Mutating a minibinder against a molybdopterin synthase sulfur carrier subunit

The target is the molybdopterin synthase sulfur carrier subunit from Alphaproteobacteria: MIIRYFAWIRERLNRDEQQLELPDSVKTVQDVLHHLRTIDEDFAFVLPPETVFRAALDDELVELDTPLGSAKELSIFPPMTGG

The starting binder, our first lead, has 66 residues: HLSAKEQSEILFNIVYDGIKRVKGKPGVRIAERLLVNAFKAWDAGDYELSLSLLKQALAQVERLAQ

The predicted pose of the binder on its target:
Amino acid sequence: MIIRYFAWIRERLNRDEQQLELPDSVKTVQDVLHHLRTIDEDFAFVLPPETVFRAALDDELVELDTPLGSAKELSIFPPMTGG
Amino acid sequence: HLSAKEQSEILFNIVYDGIKRVKGKPGVRIAERLLVNAFKAWDAGDYELSLSLLKQALAQVERLAQ
Repeated sequence: MIIRYFAWIRERLNRDEQQLELPDSVKTVQDVLHHLRTIDEDFAFVLPPETVFRAALDDELVELDTPLGSAKELSIFPPMTGG
Repeated sequence: HLSAKEQSEILFNIVYDGIKRVKGKPGVRIAERLLVNAFKAWDAGDYELSLSLLKQALAQVERLAQ
């Protein structure tokens, strides 16, 4: 699965994308995030669990409890902070 | 006078909230894809494209909310 990062997330992680092999136990977007926080120190630092952000699977906006299914790409981007 | 960047920043939250209200209706995926693509355009600095896509997404949300 490809993970893509946008806006301040891309800038703070200093990466725009990452190929990730997921264990069979990872079923939802939230499971991917938890897995990344376990294996990736920079991800865990930049995106701790209290961070508010949005997710898309194959360019479709999803909730964090959404199953991955056959999706090829997960996009992670922040909400717009207009104030 | 708000710039295209500033208008986009306001519309992102409006469209996002609108999508949540119409989730599950046929055609909401069009608005979802427009929103994500608008964000990608905004992130790349193409604020005119971002604003155009957001206006289209908002129109789709409003159509579904009727």

The site spans target strand residues Phe6, Arg54, Ala56 and Phe77, helical Arg10, and loops carrying Asp59, Glu60, Leu61 and Met80. Binder helix 1 meets Arg54, Leu61 and Met80, while helix 2 reaches from Glu60 across to Arg10. All structures and binding effects here are computed, and none was measured experimentally.

The first variant combines Glu9 to Trp in helix 1 with Lys23 to Glu in a loop, and should bind far less avidly than the lead. Originally, Glu9 rests against target Met80 and Lys23 hydrogen bonds to the target Leu61 backbone. The mutant cannot be placed reliably, so the cause stays open.

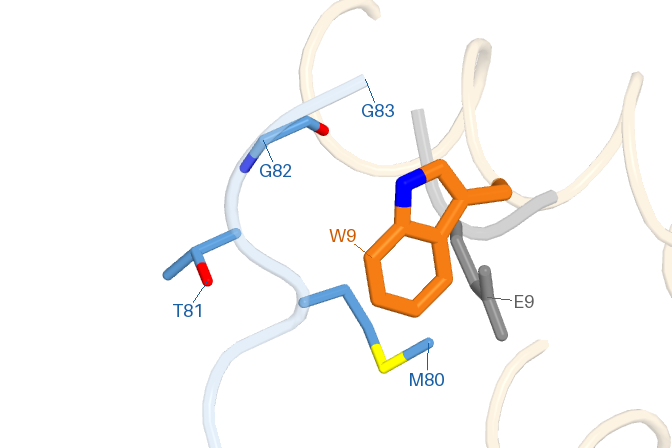
Glu9 to Trp is shown with the old side chain gray, the new one orange, and target Met80 through Gly83 blue. Here and below, any dashes link polar atoms that lie close in one sampled model; the text counts only contacts that most of the models share.

Pairing Glu9 to Leu with Phe39 to Trp in helix 2 is predicted to reduce binding. Leu9 still touches target Met80, and Trp39 keeps the old ring's contacts with target Phe6, Phe77, Pro78 and Met80 while adding Ala7. Binder Val36 leaves target Ala56, however, so the larger ring may shift the helix.

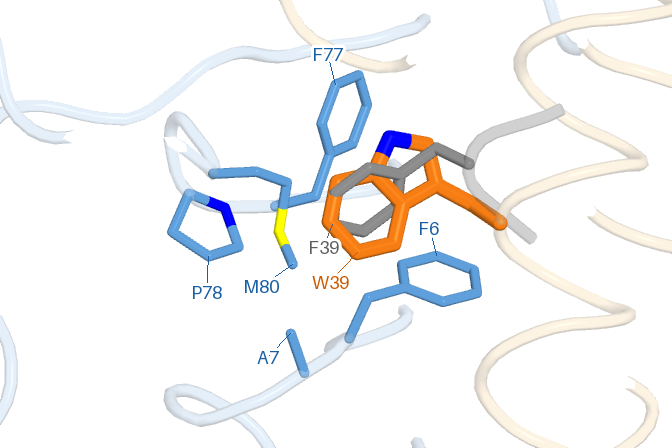
Phe39 to Trp is shown with target Phe6, Ala7, Phe77, Pro78 and Met80.

Under Tyr16 to Gln in helix 1, the interface is expected to weaken. Tyrosine lies against target Arg54 and Leu61 and hydrogen bonds to Arg54. Glutamine turns instead to target Met80 and bonds to its backbone, apparently a poor exchange for the ring's contacts.

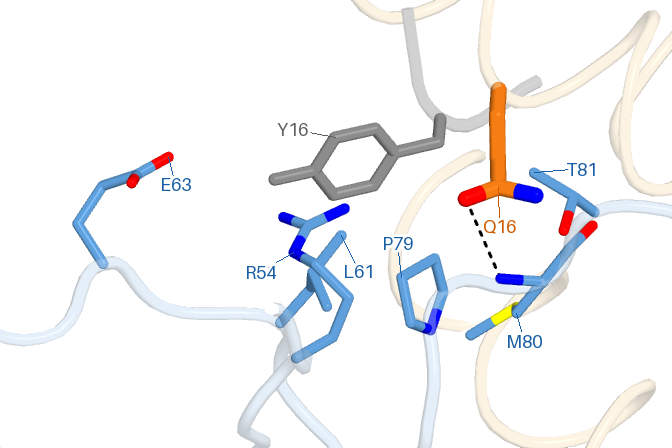
Tyr16 to Gln is shown with target Arg54, Leu61 and Met80.

The Phe12 to Tyr mutant should bind about as well as the current lead. Either ring on helix 1 leans on target Met80, and the added hydroxyl finds no hydrogen bond partner on the target. Phe12 stays.

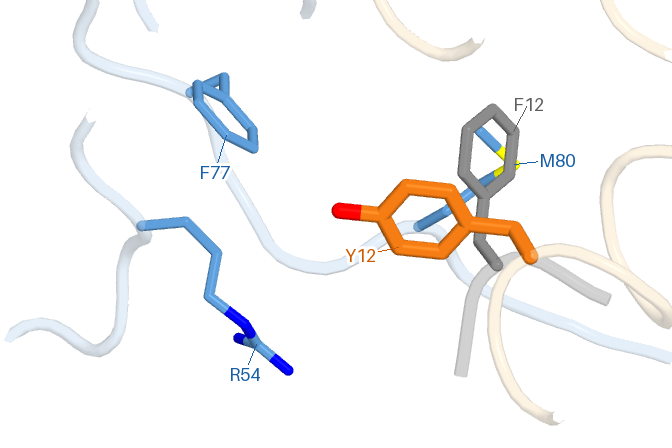
Phe12 to Tyr is shown with target Arg54, Phe77 and Met80.

In this binder, Asp43 to Tyr in helix 2 reduces predicted binding. Aspartate touches target Phe6, hydrogen bonds to the Ala7 backbone and forms a salt bridge with Arg10. The mutant's position is uncertain, but losing that charge pair is a plausible cost.

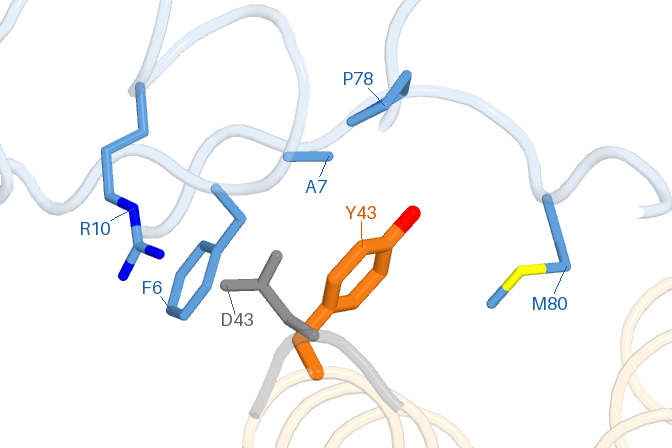
Asp43 to Tyr is shown with target Phe6, Ala7 and Arg10.

With Glu9 to Val and Tyr16 to Trp, the modelled interface becomes weaker. Val9 gives up target Met80 and only grazes Thr81 and Gly82. Trp16 still covers target Arg54 and Leu61 but lacks tyrosine's hydrogen bond. Either loss could matter.

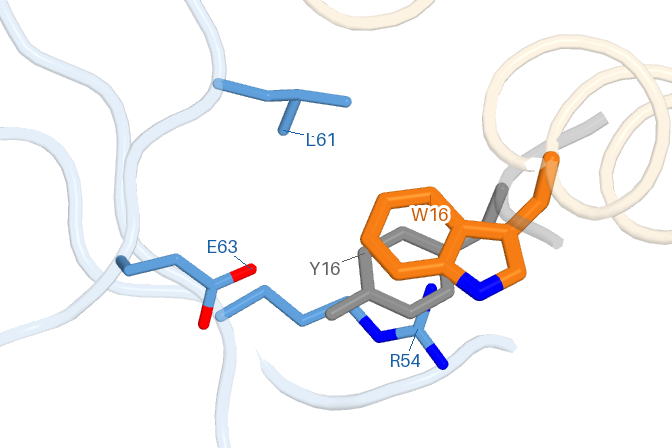
Tyr16 to Trp is shown with target Arg54, Leu61 and Glu63.

A variant carrying Phe12 to Val and Asn13 to Tyr, both in helix 1, should bind much less avidly. In the lead, Phe12 lies against target Met80 and Asn13 just brushes it. No dependable arrangement emerges for the mutant, so contacts cannot explain the drop.

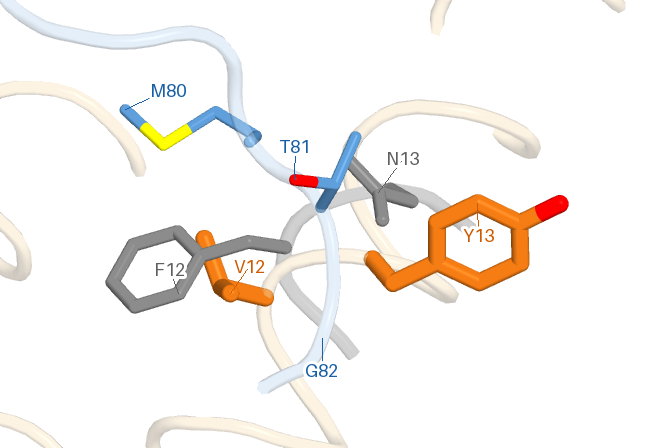
Phe12 to Val and Asn13 to Tyr are shown with target Met80, Thr81 and Gly82.

Together, Lys40 to Arg and Asp43 to Leu sharply reduce predicted binding. In the lead's helix 2, Lys40 touches target Phe6 and pairs with Asp59 and Glu73, while Asp43 pairs with target Arg10. Arginine preserves a charge and leucine removes one, but without a trustworthy structure or separate tests the blame cannot be divided.

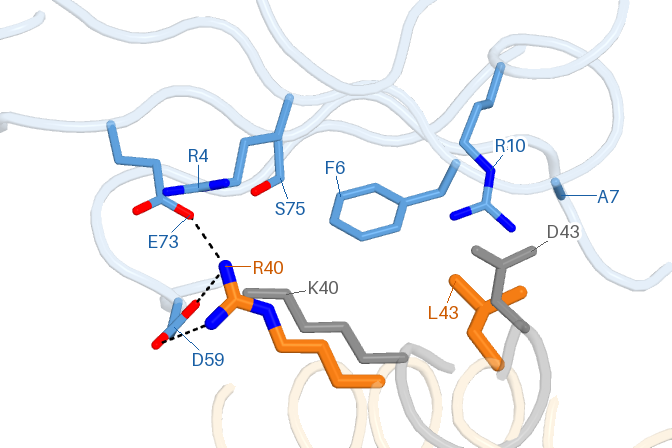
Lys40 to Arg and Asp43 to Leu are shown with target Phe6, Arg10, Asp59 and Glu73.

Under Asn13 to Phe and Asn37 to Tyr, the interface is predicted to weaken. The asparagines only skim target Met80 and Asp59, respectively. Phe13 finds no lasting partner, while Tyr37 in helix 2 settles against Asp59. These contacts do not clearly account for the decline.

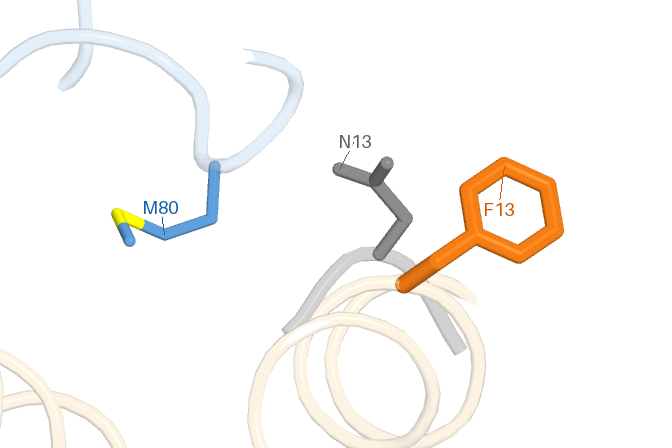
Asn13 to Phe is shown with target Met80.

The Val36 to Phe mutant should bind more avidly than the current lead. From helix 2, valine reaches only target Ala56 and Asp59. Phenylalanine keeps both and adds Phe6, Ser75 and Phe77, suggesting that it fills spare room over the target's strands beside their aromatic rings. Binder Glu32 also gains a backbone hydrogen bond with target Leu61, although Lys40 loses its salt bridge to target Glu73. This variant becomes the current lead.

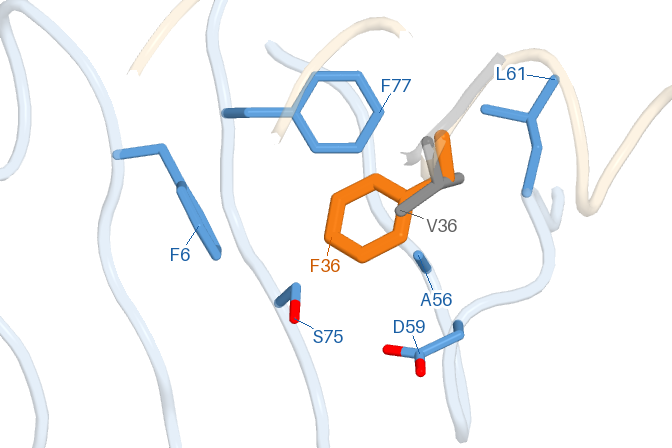
Val36 to Phe is shown with target Phe6, Ala56, Asp59, Ser75 and Phe77.

Adding Glu32 to Lys and Phe39 to Tyr, both in helix 2, boosts predicted binding. Lys32 keeps the contacts with target Leu61 and now lies against Glu60, where a positive charge probably suits better than a negative one. Tyr39 gives up target Phe6 but retains Phe77 and Met80 and hydrogen bonds to the Pro78 backbone. Binder Ile10 also reaches target Gly83. Neither mutation can claim the gain alone, and both join Phe36 in the current lead.

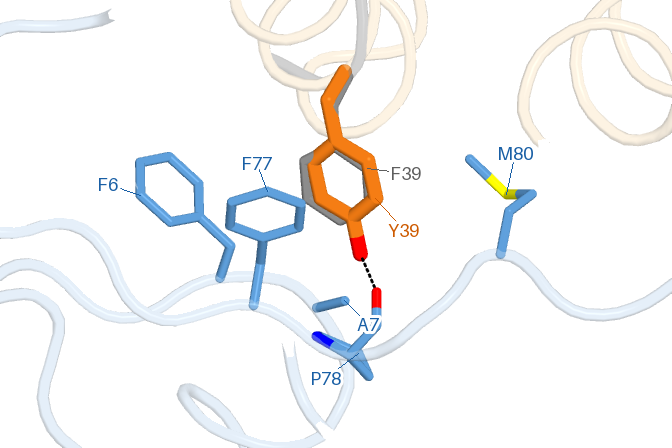
Phe39 to Tyr is shown with target Phe6, Phe77, Pro78 and Met80.

With Phe12 to Met and Lys32 to Trp, the interface is expected to become far weaker. Met12 maintains contact with target Met80. Trp32 still touches target Leu61 but loses the backbone hydrogen bond, and both it and binder Arg33 stop packing against target Glu60. A bulky neutral ring may fit this acidic loop poorly, though Met12 could contribute.

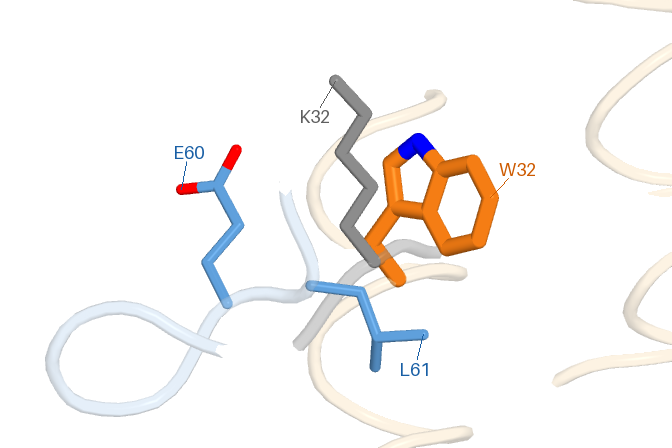
Lys32 to Trp is shown with target Glu60 and Leu61.

The Trp42 to Phe mutant, altered in helix 2, should bind less avidly. Both rings touch target Met80, but binder Tyr39 loses its bond to target Pro78 and Ile10 leaves target Gly83. The larger ring may help hold the target's tail in place.

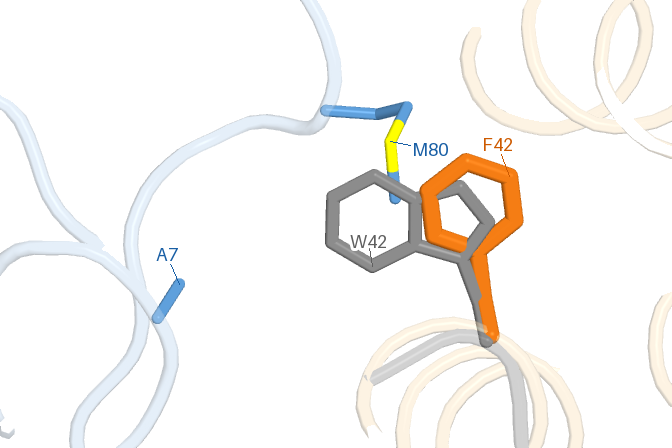
Trp42 to Phe is shown with target Ala7 and Met80.

Combining Lys32 to Gln with Trp42 to Phe greatly reduces predicted binding. The same tail contacts disappear, along with that of binder Glu9 on target Met80. Gln32 holds target Leu61 but loses Glu60. Since Phe42 alone costs less, lysine appears preferable at position 32, perhaps for its charge.

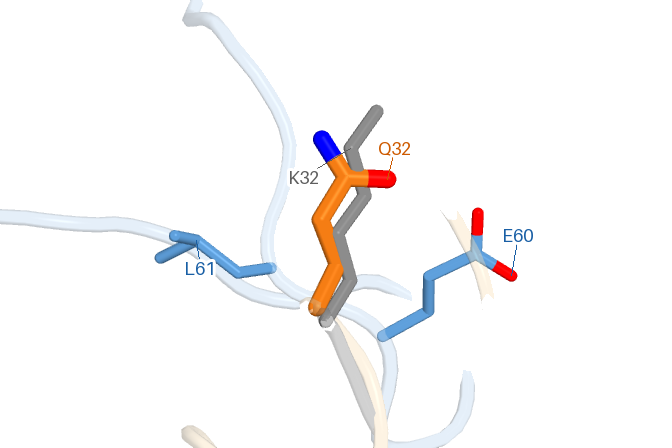
Lys32 to Gln is shown with target Glu60 and Leu61.

Under Glu9 to Ala, the computed interface becomes weaker. Alanine scarcely reaches target Met80, where glutamate rested, and the contact with target Gly83 and the bond to Pro78 vanish again. Side chain reach may matter here.

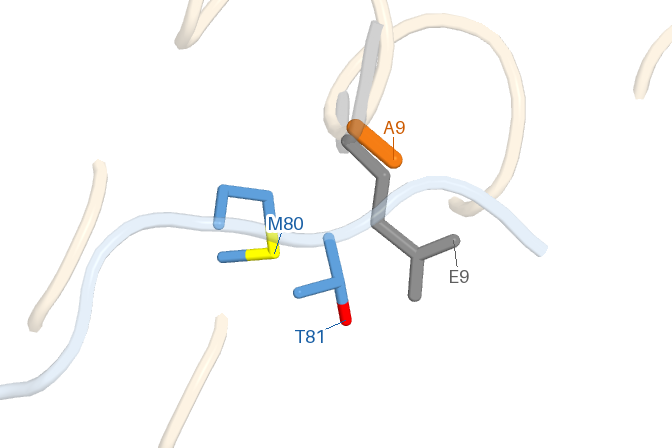
Glu9 to Ala is shown with target Met80 and Thr81.

The variant with Lys32 to His and Asp43 to Val should bind far less avidly. His32 still touches target Glu60 and bonds to the Leu61 backbone, but no longer packs against Leu61. Val43 loses aspartate's hold on target Phe6, Ala7 and Arg10. Both changes may contribute.

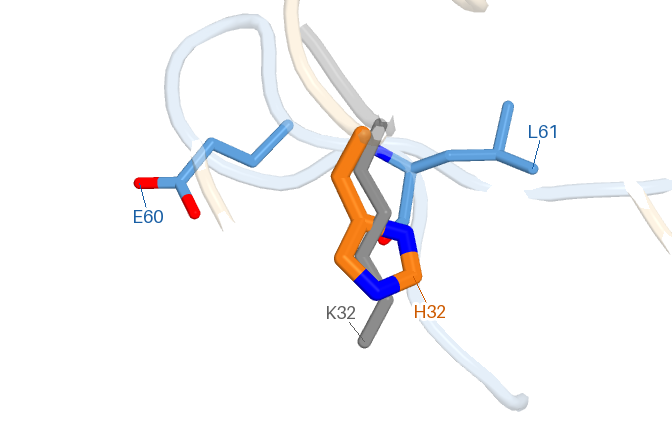
Lys32 to His is shown with target Glu60 and Leu61.

In this binder, Asp43 to Glu strongly reduces predicted binding. Glutamate keeps the contact with target Phe6, the bond to Ala7 and the salt bridge with Arg10, while binder Ile10 leaves target Gly83. The contacts do not explain so large a drop, though the extra methylene may strain the fit.

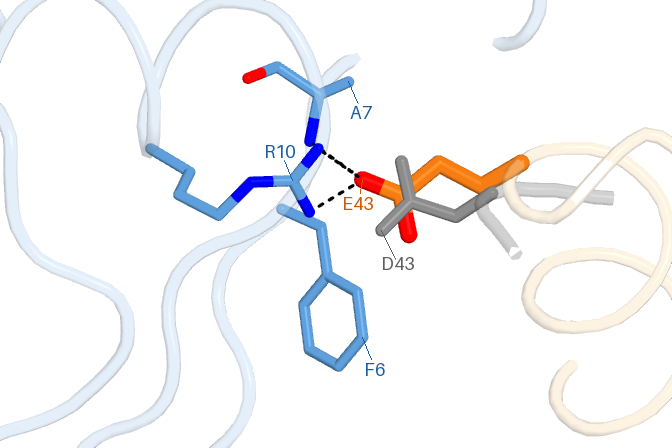
Asp43 to Glu is shown with target Phe6, Ala7 and Arg10.

With Lys32 to Met and Asp43 to Gly, the interface is expected to weaken greatly. Met32 trades target Glu60 and the Leu61 backbone bond for packing against Asp59, Leu61 and Phe77, and binder Arg29 and Arg33 also stop resting on Glu60. Gly43 keeps none of aspartate's contacts. The binder seems to shift when both ends of helix 2 lose their polar attachments.

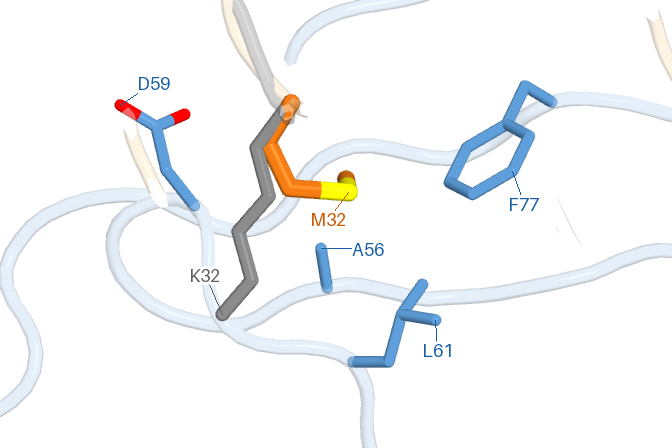
Lys32 to Met is shown with target Ala56, Asp59, Leu61 and Phe77, with the old binder overlaid on the new pose.

The best design carries Val36 to Phe, Glu32 to Lys and Phe39 to Tyr. It has a confidently modelled interface and is predicted to bind far better than the start.

Its sequence is: HLSAKEQSEILFNIVYDGIKRVKGKPGVRIAKRLLFNAYKAWDAGDYELSLSLLKQALAQVERLAQ

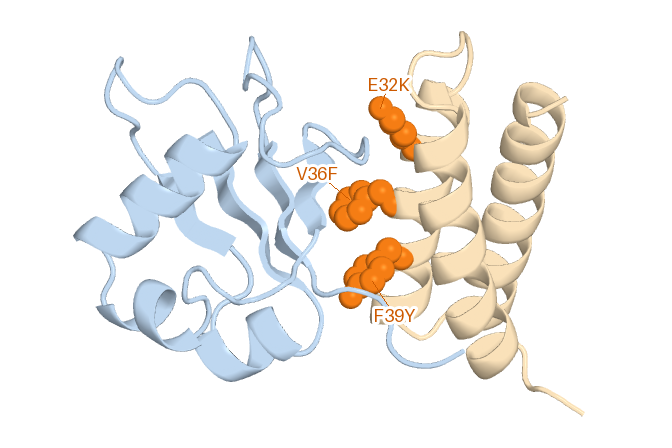
The final complex is shown with the target pale blue, the binder pale orange and the mutated side chains as orange spheres.

For this target, the predictions favor a helix 2 with phenylalanine at 36 over the target's strands, together with lysine at 32 beside target Glu60 and tyrosine at 39 bonding to the target Pro78 backbone. Binder Arg29, Arg33 and Lys40 complement the acidic loop, and position 43 prefers a short aspartate facing target Ala7 and Arg10. Around target Met80, the favored binder residues are Glu9, Trp42 and either phenylalanine or tyrosine at 12, while Tyr16 offers target Arg54 both a ring and a hydrogen bond.

The predictions argue against replacing Asp43, even with glutamate, and against shrinking binder positions 9, 16 or 42. Replacements of Lys32 and aromatic rings at 13 also fare poorly, though these appear only alongside other mutations.